Reshaping a minibinder against a Mesonia dehydratase

How can one small protein complement a surface that is part oily, part charged and part bare backbone? Nonpolar side chains need close-fitting neighbors, while polar groups need partners to replace the water they lose on binding. This is the problem posed by a site of helices, strands and loops on the 3-hydroxymyristoyl/3-hydroxydecanoyl-(acyl carrier protein) dehydratase from Mesonia.

Target sequence: MKKDTLINHQLLLQLIPQKDPFVMVSELYEANENEALTGFSIHSENILNHDDHFSEAGLIEHMAQSVALQDGYLAYQAKETEAKIGYIGAIKTAKFHRLPHIGEKIFTQVSLIQEFMGIKLSKIEVRDEKEKLIASAEIKTAIAPS

Starting minibinder, 94 residues: MTKEEAIELARRFFEEILGAPPELEEVEVESGRIVLLEAHLTRPDGRPAIFRVVVNPEDGSMFARNIADNPQEMIQSKTGPRSDRRVVLQVVRR

Here is the predicted structure of the unmutated complex.
């Protein structure tokens, strides 16, 4: 299924703190306070590949960067001028069903579970083009005052 | 290697590279194919740091990323292609 992106790739790169070769998210398809949908294509030169597959470390980075991209997009839409400090991409749990092969495209749903006093807990689910679950995690982020 | 050996490898890595012993906390992973850790440490200059660490116990390779104050601080350690294993350190900083 093809989806239209919300932003071009140049803007996407400005909305996350990571820079190449550590960028592990390619597209943002949907984003609001409660959910986001991202995409990523597994290229052969990716530094977090292991053998013919994207590694668990790569999937973890992709999931964390998907949350960061959602947050960056929402801040961009709100025209915030203050840097947000103290991203804590702490993982509560992670589950891996399989690793994507080089050449695959993955799609990742971020869903808000709970937000309280500046702490956000999100569920992240990574799926292939056939919508089969590849990996999931719960990620806790915090935005420190000042 | 065993999970315990992987945790100890990560501890020595942080002591060697950052000059500070970490407090390591294991994060639950349902696959059993990696060891996922959260490392809390105080740098030699007194500043706190928190890293997410993935260790592959099959070959001892590691990827660590600062998840608190510097999300661009990343450290990768890889084994070499020969039978004698080598740690290749790569640090990406702004």
């Amino acid at each position: 299924m093809k989806k239209d992106t919300l932003i071009n790739h140049q803007l996407l790169l400005q909305l996350i703190p990571q820079k190449d070769p550590f960028v592990m998210v390619s597209e943002l398809y949907e984003a609001n306070e409660n959910e986001a949908l991202t995409g990523f294509s597994i290229h052969s030169e990716n530094i977090l590949n292991h053998d013919d597959h994207f590694s668990e470390a790569g999937l973890i980075e992709h999931m964390a960067q998907s949350v960061a991209l959602q947050d960056g997009y929402l801040a961009y839409q709100a025209k915030e001028t203050e840097a947000k400090i103290g991203y804590i991409g702490a993982i509560k749990t992670a589950k891996f069903h399989r690793l994507p092969h080089i050449g695959e495209k993955i799609f990742t749903q971020v869903s808000l579970i709970q937000e309280f006093m500046g702490i956000k807990l999100s569920k992240i689910e990574v799926r292939d083009e056939k919508e089969k679950l590849i990996a999931s995690a719960e990620i806790k982020t915090a935005i420190a005052p000042s | 290697m065993t999970k315990e050996e992987a945790i100890e490898l990560a501890r020595r890595f942080f002591e060697e590279i950052l000059g500070a012993p970490p407090e390591l906390e294991e994060v639950e992973v349902e696959s059993g194919r990696i060891v996922l850790l959260e490392a809390h440490l105080t740098r030699p200059d007194g500043r706190p740091a928190i890293f997410r660490v993935v260790v592959n116990p099959e070959d001892g390779s590691m990827f660590a990323r600062n998840i608190a104050d510097n999300p661009q601080e990343m450290i990768q350690s890889k084994t070499g292609p020969r039978s004698d294993r080598r740690v290749v350190l790569q640090v990406v900083r702004r």

At each step, a script makes one or more swaps in the working design, the best so far, and the variant is compared with it. All structures and binding effects here are computed, and only experiments could confirm them.

Step 1. E28Q and V29I, in a binder loop, together leave predicted binding about the same. Glu28 makes a backbone-to-backbone hydrogen bond with target Ala94, which Gln28 only grazes. Val29 rests on target Phe96, whereas Ile29 rests on Ala94. The loop seems to trade contacts without net gain, and neither swap is kept.

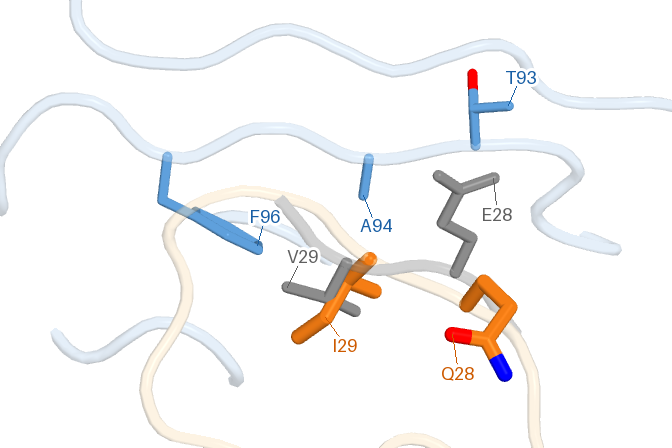
E28Q and V29I near target Thr93, Ala94 and Phe96, with old side chains gray, new ones orange and target residues blue. The close-ups each come from a single predicted structure, whose polar contacts are dashed; the text follows the consensus of the predictions, so the two can differ.

Step 2. M74P, in the binder's fifth strand, is predicted to destabilize the complex. Met74 lies against target Gln18 and Phe22, but Pro74 merely brushes Ile85 in a shifted pose. Binder Pro71 and Gln72 lose their hold on target Pro17, and binder Gln76 loses its hydrogen bond to target Ile47. Proline lacks an amide hydrogen and restricts the backbone, so it probably distorts the strand. Met74 stays.

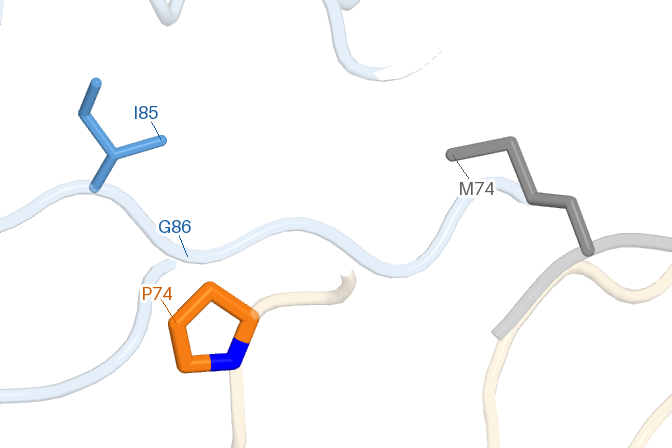
M74P near target Ile85 and Gly86, with the old binder laid onto the new pose.

Step 3. With the loop swap S31Q, predicted binding is essentially unchanged. Ser31 sits against target Phe96, while the longer Gln31 only skims Lys95, Phe96 and His97. The extra reach finds no firm partner, and the serine is retained.

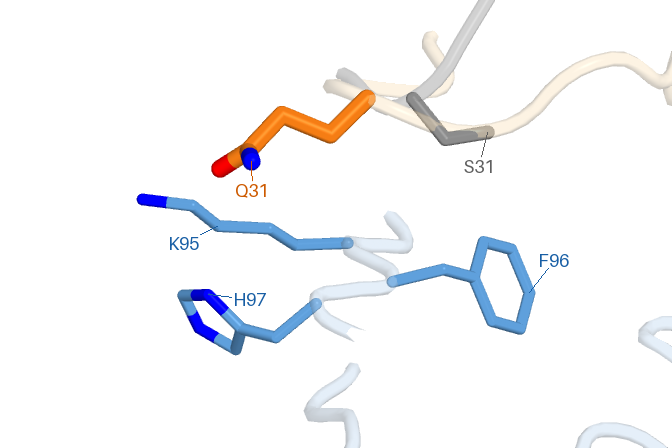
S31Q beside target Lys95, Phe96 and His97.

Step 4. E28D shortens an acidic loop side chain and makes little difference to predicted binding. Asp28 forms the same backbone hydrogen bond with target Ala94 as Glu28. A bond between main chains need not depend on side-chain length, which may explain the tolerance. The swap is not adopted.

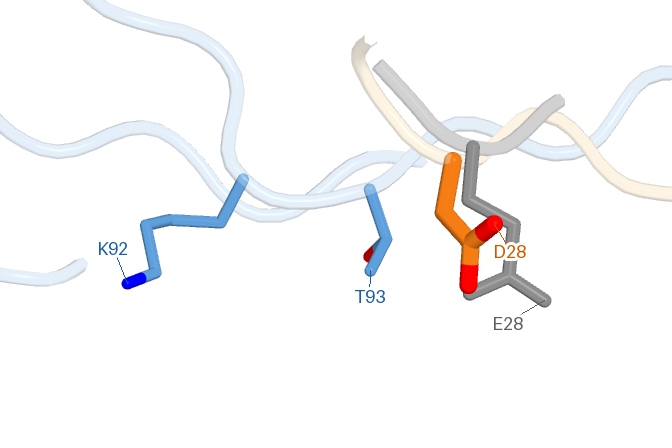
E28D beside target Lys92 and Thr93.

Step 5. L36F in the second strand, combined with A68L in a loop, gives a poorer predicted binder. Phe36 covers target Ile60 and Ile91 as Leu36 does, and Leu68 lightly touches Tyr87 and Ile88 where Ala68 grazes only Tyr87. Binder Val27, however, loses its packing against target Ile91. Added bulk may disturb the fit, though neither swap can be singled out. Both are dropped.

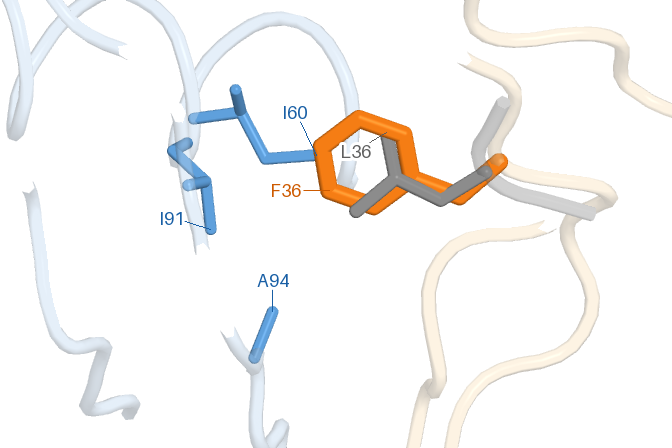
L36F with target Ile60, Ile91 and Ala94.

Step 6. The loop swap I67V is predicted to destabilize the complex. Ile67 runs lightly along target Tyr87, Ile88, Gly89 and Ala90, while Valine, one carbon smaller, reaches only Tyr87 and Ile88. Even glancing coverage of this strand appears useful, and Ile67 remains.

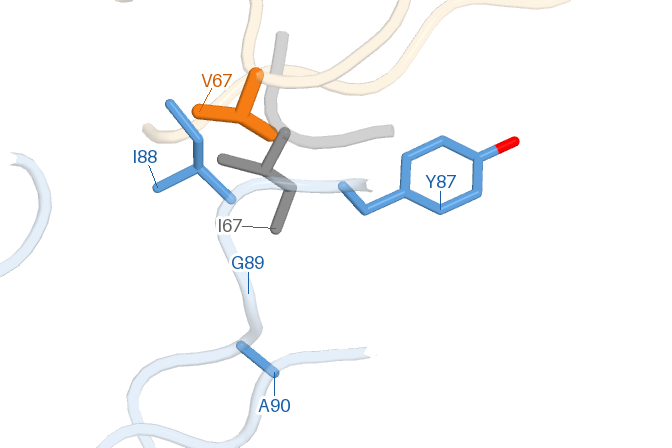
I67V along target Tyr87, Ile88, Gly89 and Ala90.

Step 7. Pairing E28R in the loop with F63L in the fourth strand produces a far poorer predicted binder. Beforehand, Glu28 bonds to the backbone of target Ala94, and Phe63 nestles among Phe22, Leu48, Ala57 and Glu61. The variant cannot be placed reliably, so its contacts are unknown. Losing the broad aromatic ring is a plausible cause, but the charge reversal at binder position 28 could also matter. Neither swap is kept.

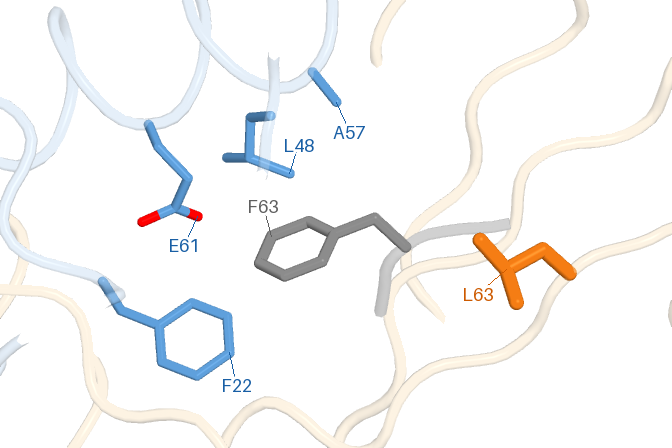
F63L among target Phe22, Leu48, Ala57 and Glu61, with the variant laid onto the earlier design's pose.

Step 8. V54I, in the third strand, yields a poorer predicted binder. Val54 meets target Ala57, and Ile54 meets both Ala57 and Ile60. The added contact does not explain the decline, although crowding against the target helix is possible. Valine stays.

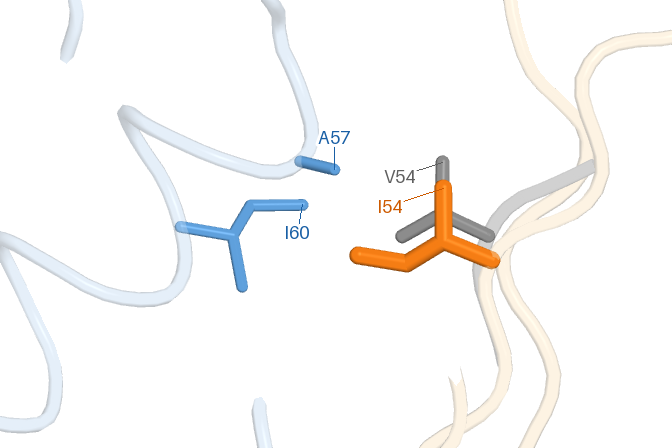
V54I facing target Ala57 and Ile60.

Step 9. I67T is predicted to destabilize the complex. Like valine, threonine at this loop position brushes target Tyr87 and Ile88 but falls short of Gly89 and Ala90. Binder Met74 also loses its packing on target Gln18. Since a polar and a nonpolar replacement both fare worse, the shared loss of reach is the simplest explanation. Ile67 is retained.

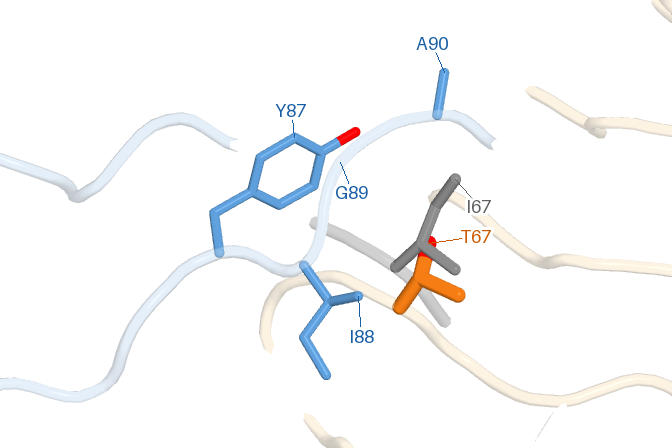
I67T along target Tyr87, Ile88, Gly89 and Ala90.

Step 10. L36E, in the second strand, is predicted to destabilize the complex severely. Leu36 lies on target Ile60 and Ile91, and with Glu36 no dependable binding arrangement emerges. A carboxylate facing these isoleucines would give up water without finding a polar partner, which is the likely cost. The swap is discarded.

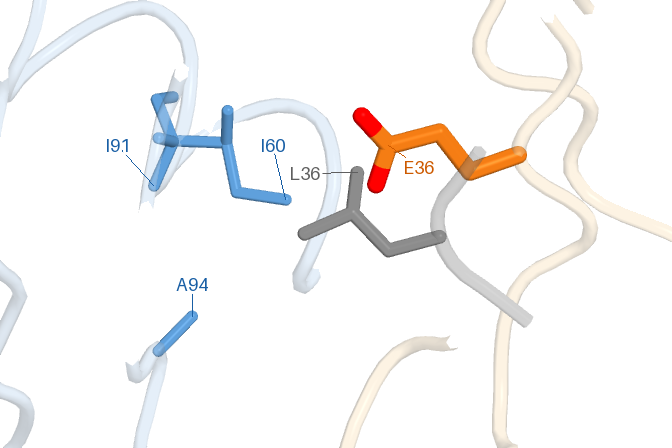
L36E with target Ile60, Ile91 and Ala94.

Step 11. N56R, in the third strand, is predicted to stabilize the complex. Asn56 hardly reaches target His50, whereas Arg56 both lies against it and hydrogen bonds to it. Binder Arg33 also gains a backbone hydrogen bond to target Glu56. Arginine's length and flat, polar tip seem well suited to this loop histidine. The variant becomes the working design.

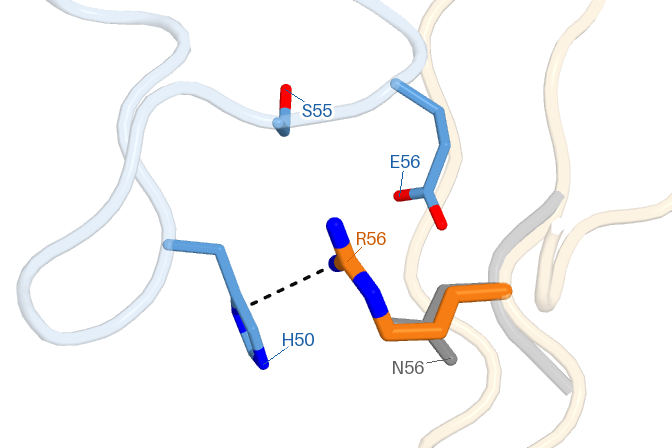
N56R near target His50, Ser55 and Glu56.

Step 12. G32E in a loop, together with the reversal R56N, makes a poorer predicted binder. Gly32 grazes target Glu56 and Phe96, but Glu32 has no lasting contact, and Asn56 gives up the grip on His50. Binder Arg33 exchanges its backbone bond to target Glu56 for packing and a salt bridge, and binder Val29 gains contact with Ala94. Meanwhile, binder Glu28 and Glu30 lose backbone bonds to target Ala94 and Phe96, respectively. Given step 11, removing the arginine probably contributes, while the share due to G32E is uncertain. Gly32 and Arg56 stay.

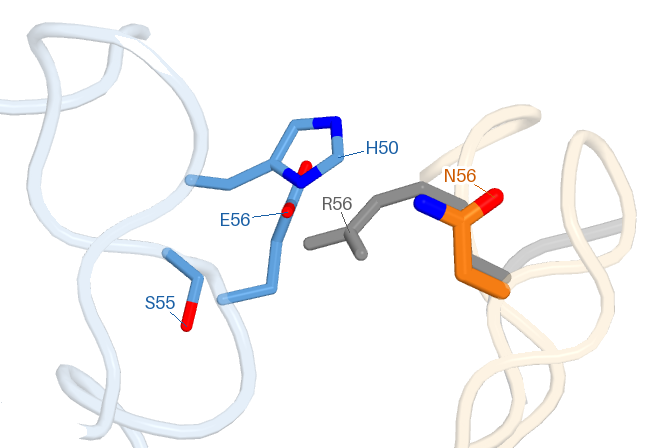
R56N near target His50, Ser55 and Glu56.

Step 13. Q72G in a loop and M74S in the fifth strand together give a better predicted binder. Gly72 lacks the hydrogen bond that Gln72 makes to the backbone of target Pro17, and only skims Pro17 and Gln18. Ser74 keeps methionine's contact with Phe22 but not with Gln18. Elsewhere, binder Arg65 settles against target Gln18 and binder Gln76 against Phe22 and Ile47, while binder Phe63 leaves Ala57. Smaller residues may let their neighbors approach more closely, though neither swap is tested alone. Both enter the working design.

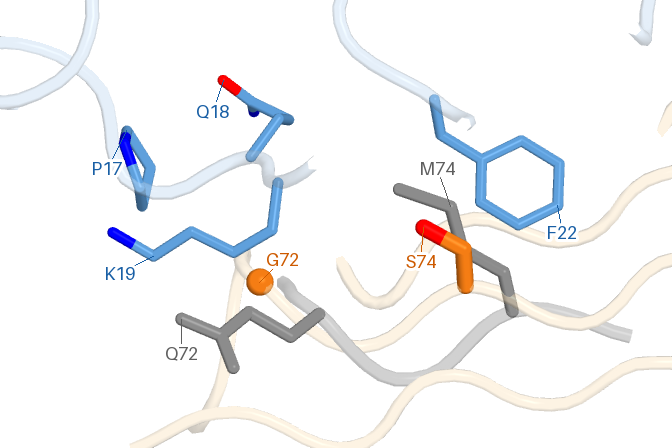
Q72G and M74S near target Pro17, Gln18, Lys19 and Phe22.

Step 14. Predicted binding holds about level with R43L in the second strand and Q76L in the fifth. Neither Arg43 nor Leu43 engages the target consistently. Leu76 retains glutamine's packing on target Phe22 and Ile47 and adds Leu48, but its side chain cannot hydrogen bond to the Ile47 backbone. Binder Lys78 now makes such a bond, perhaps compensating. The pair is not adopted.

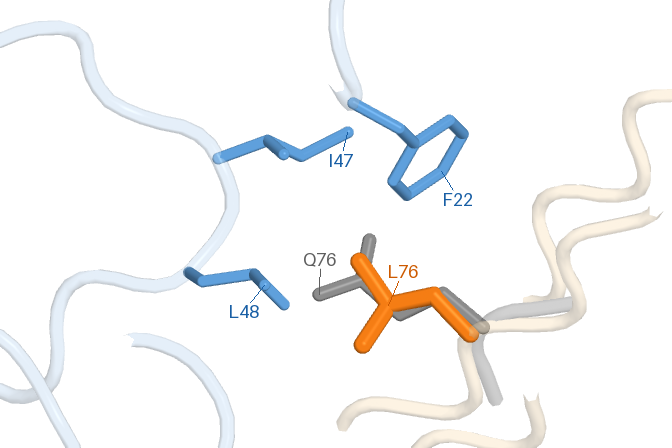
Q76L against target Phe22, Ile47 and Leu48.

Step 15. K78R, in the fifth strand, is a comparable predicted binder. Lysine and arginine each make only faint contact with target Ile47. The charge is preserved and no new partner appears, so the lack of change is unsurprising. Lys78 remains.

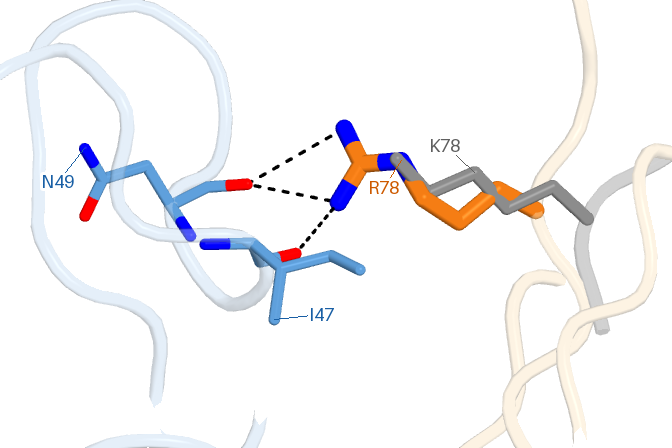
K78R near target Ile47 and Asn49.

Step 16. On its own, Q76L is predicted neither to stabilize nor to destabilize the complex appreciably. Leu76 sits on target Phe22 and Ile47, and binder Lys78 again takes over glutamine's hydrogen bond to the Ile47 backbone. The repeat suggests that this bond can come from either position. Gln76 stays.

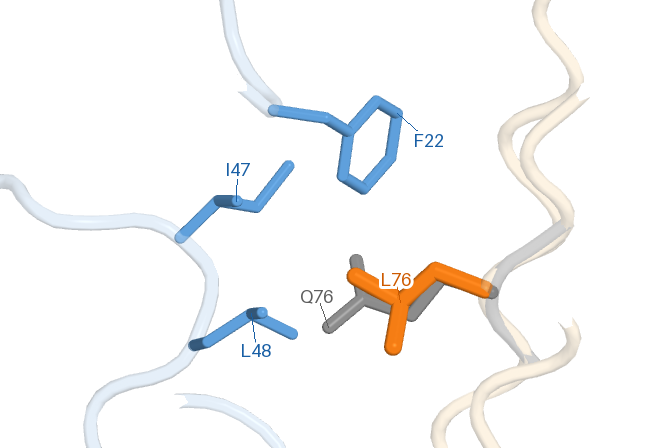
Q76L alone, beside target Phe22, Ile47 and Leu48.

Step 17. Combining Q76L with L89A, in the sixth strand, leaves predicted binding much as it is. Leu76 contacts target Phe22, Ile47 and Leu48 without glutamine's hydrogen bond, and Ala89 still reaches Phe22 as Leu89 does. Binder Ile67 loses its packing on target Gly89. A large side chain at binder position 89 seems dispensable in this combination, but neither swap is carried forward.

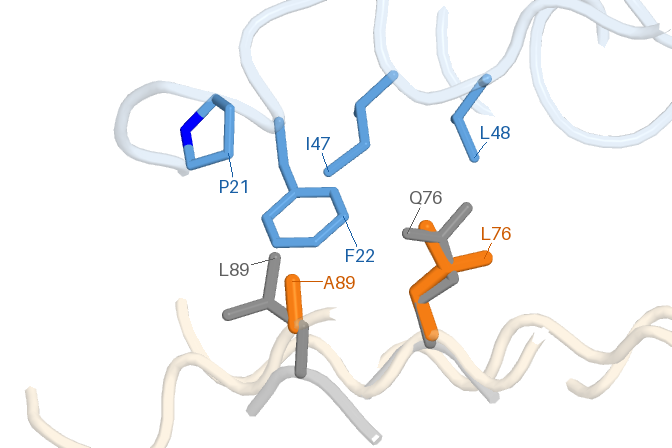
Q76L and L89A around target Pro21, Phe22, Ile47 and Leu48.

The best design overall is the one from step 13, carrying N56R, Q72G and M74S. It is a far better predicted binder than the start, and its interface is modelled with confidence.

Final sequence: MTKEEAIELARRFFEEILGAPPELEEVEVESGRIVLLEAHLTRPDGRPAIFRVVVRPEDGSMFARNIADNPGESIQSKTGPRSDRRVVLQVVRR

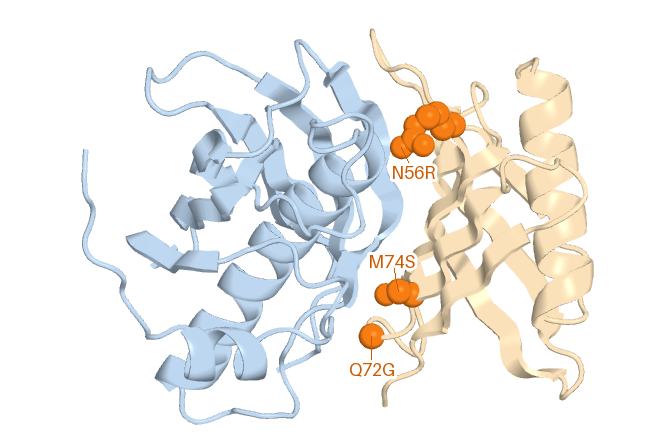
The final complex, with the target pale blue, the binder pale orange and the side chains that differ from the start as orange spheres.

What does this target want? The predictions favor well-fitted nonpolar side chains: binder Leu36 on target Ile60 and Ile91, a compact Val54 on Ala57, and Ile67 long enough to follow Ile88 and Gly89. Binder Phe63 spans target Phe22, Leu48 and Glu61, and is prudent to keep, although it is never changed alone. Binder Ser74, Gln76, Leu89 and Val91 also gather around target Phe22, with glutamine or leucine serving at position 76.

Among polar contacts, the predictions favor arginine at binder position 56, reaching target His50. The final model also holds salt bridges from binder Arg52 and Arg65 to target Glu61 and from binder Glu30 to target Lys95, none tested directly. The loop carrying binder Glu28 and Glu30 pairs with the backbone at target Ala94 and Phe96, and accepts some side-chain variation. Glycine at binder position 72 and serine at 74 are favored as a pair.

The changes to avoid in the binder are a negative charge at position 36, proline at 74, a shorter side chain at 67 and extra bulk at 54. The combinations L36F with A68L, E28R with F63L, and G32E with R56N are also disfavored. On this surface, an added contact does not by itself make a better predicted binder.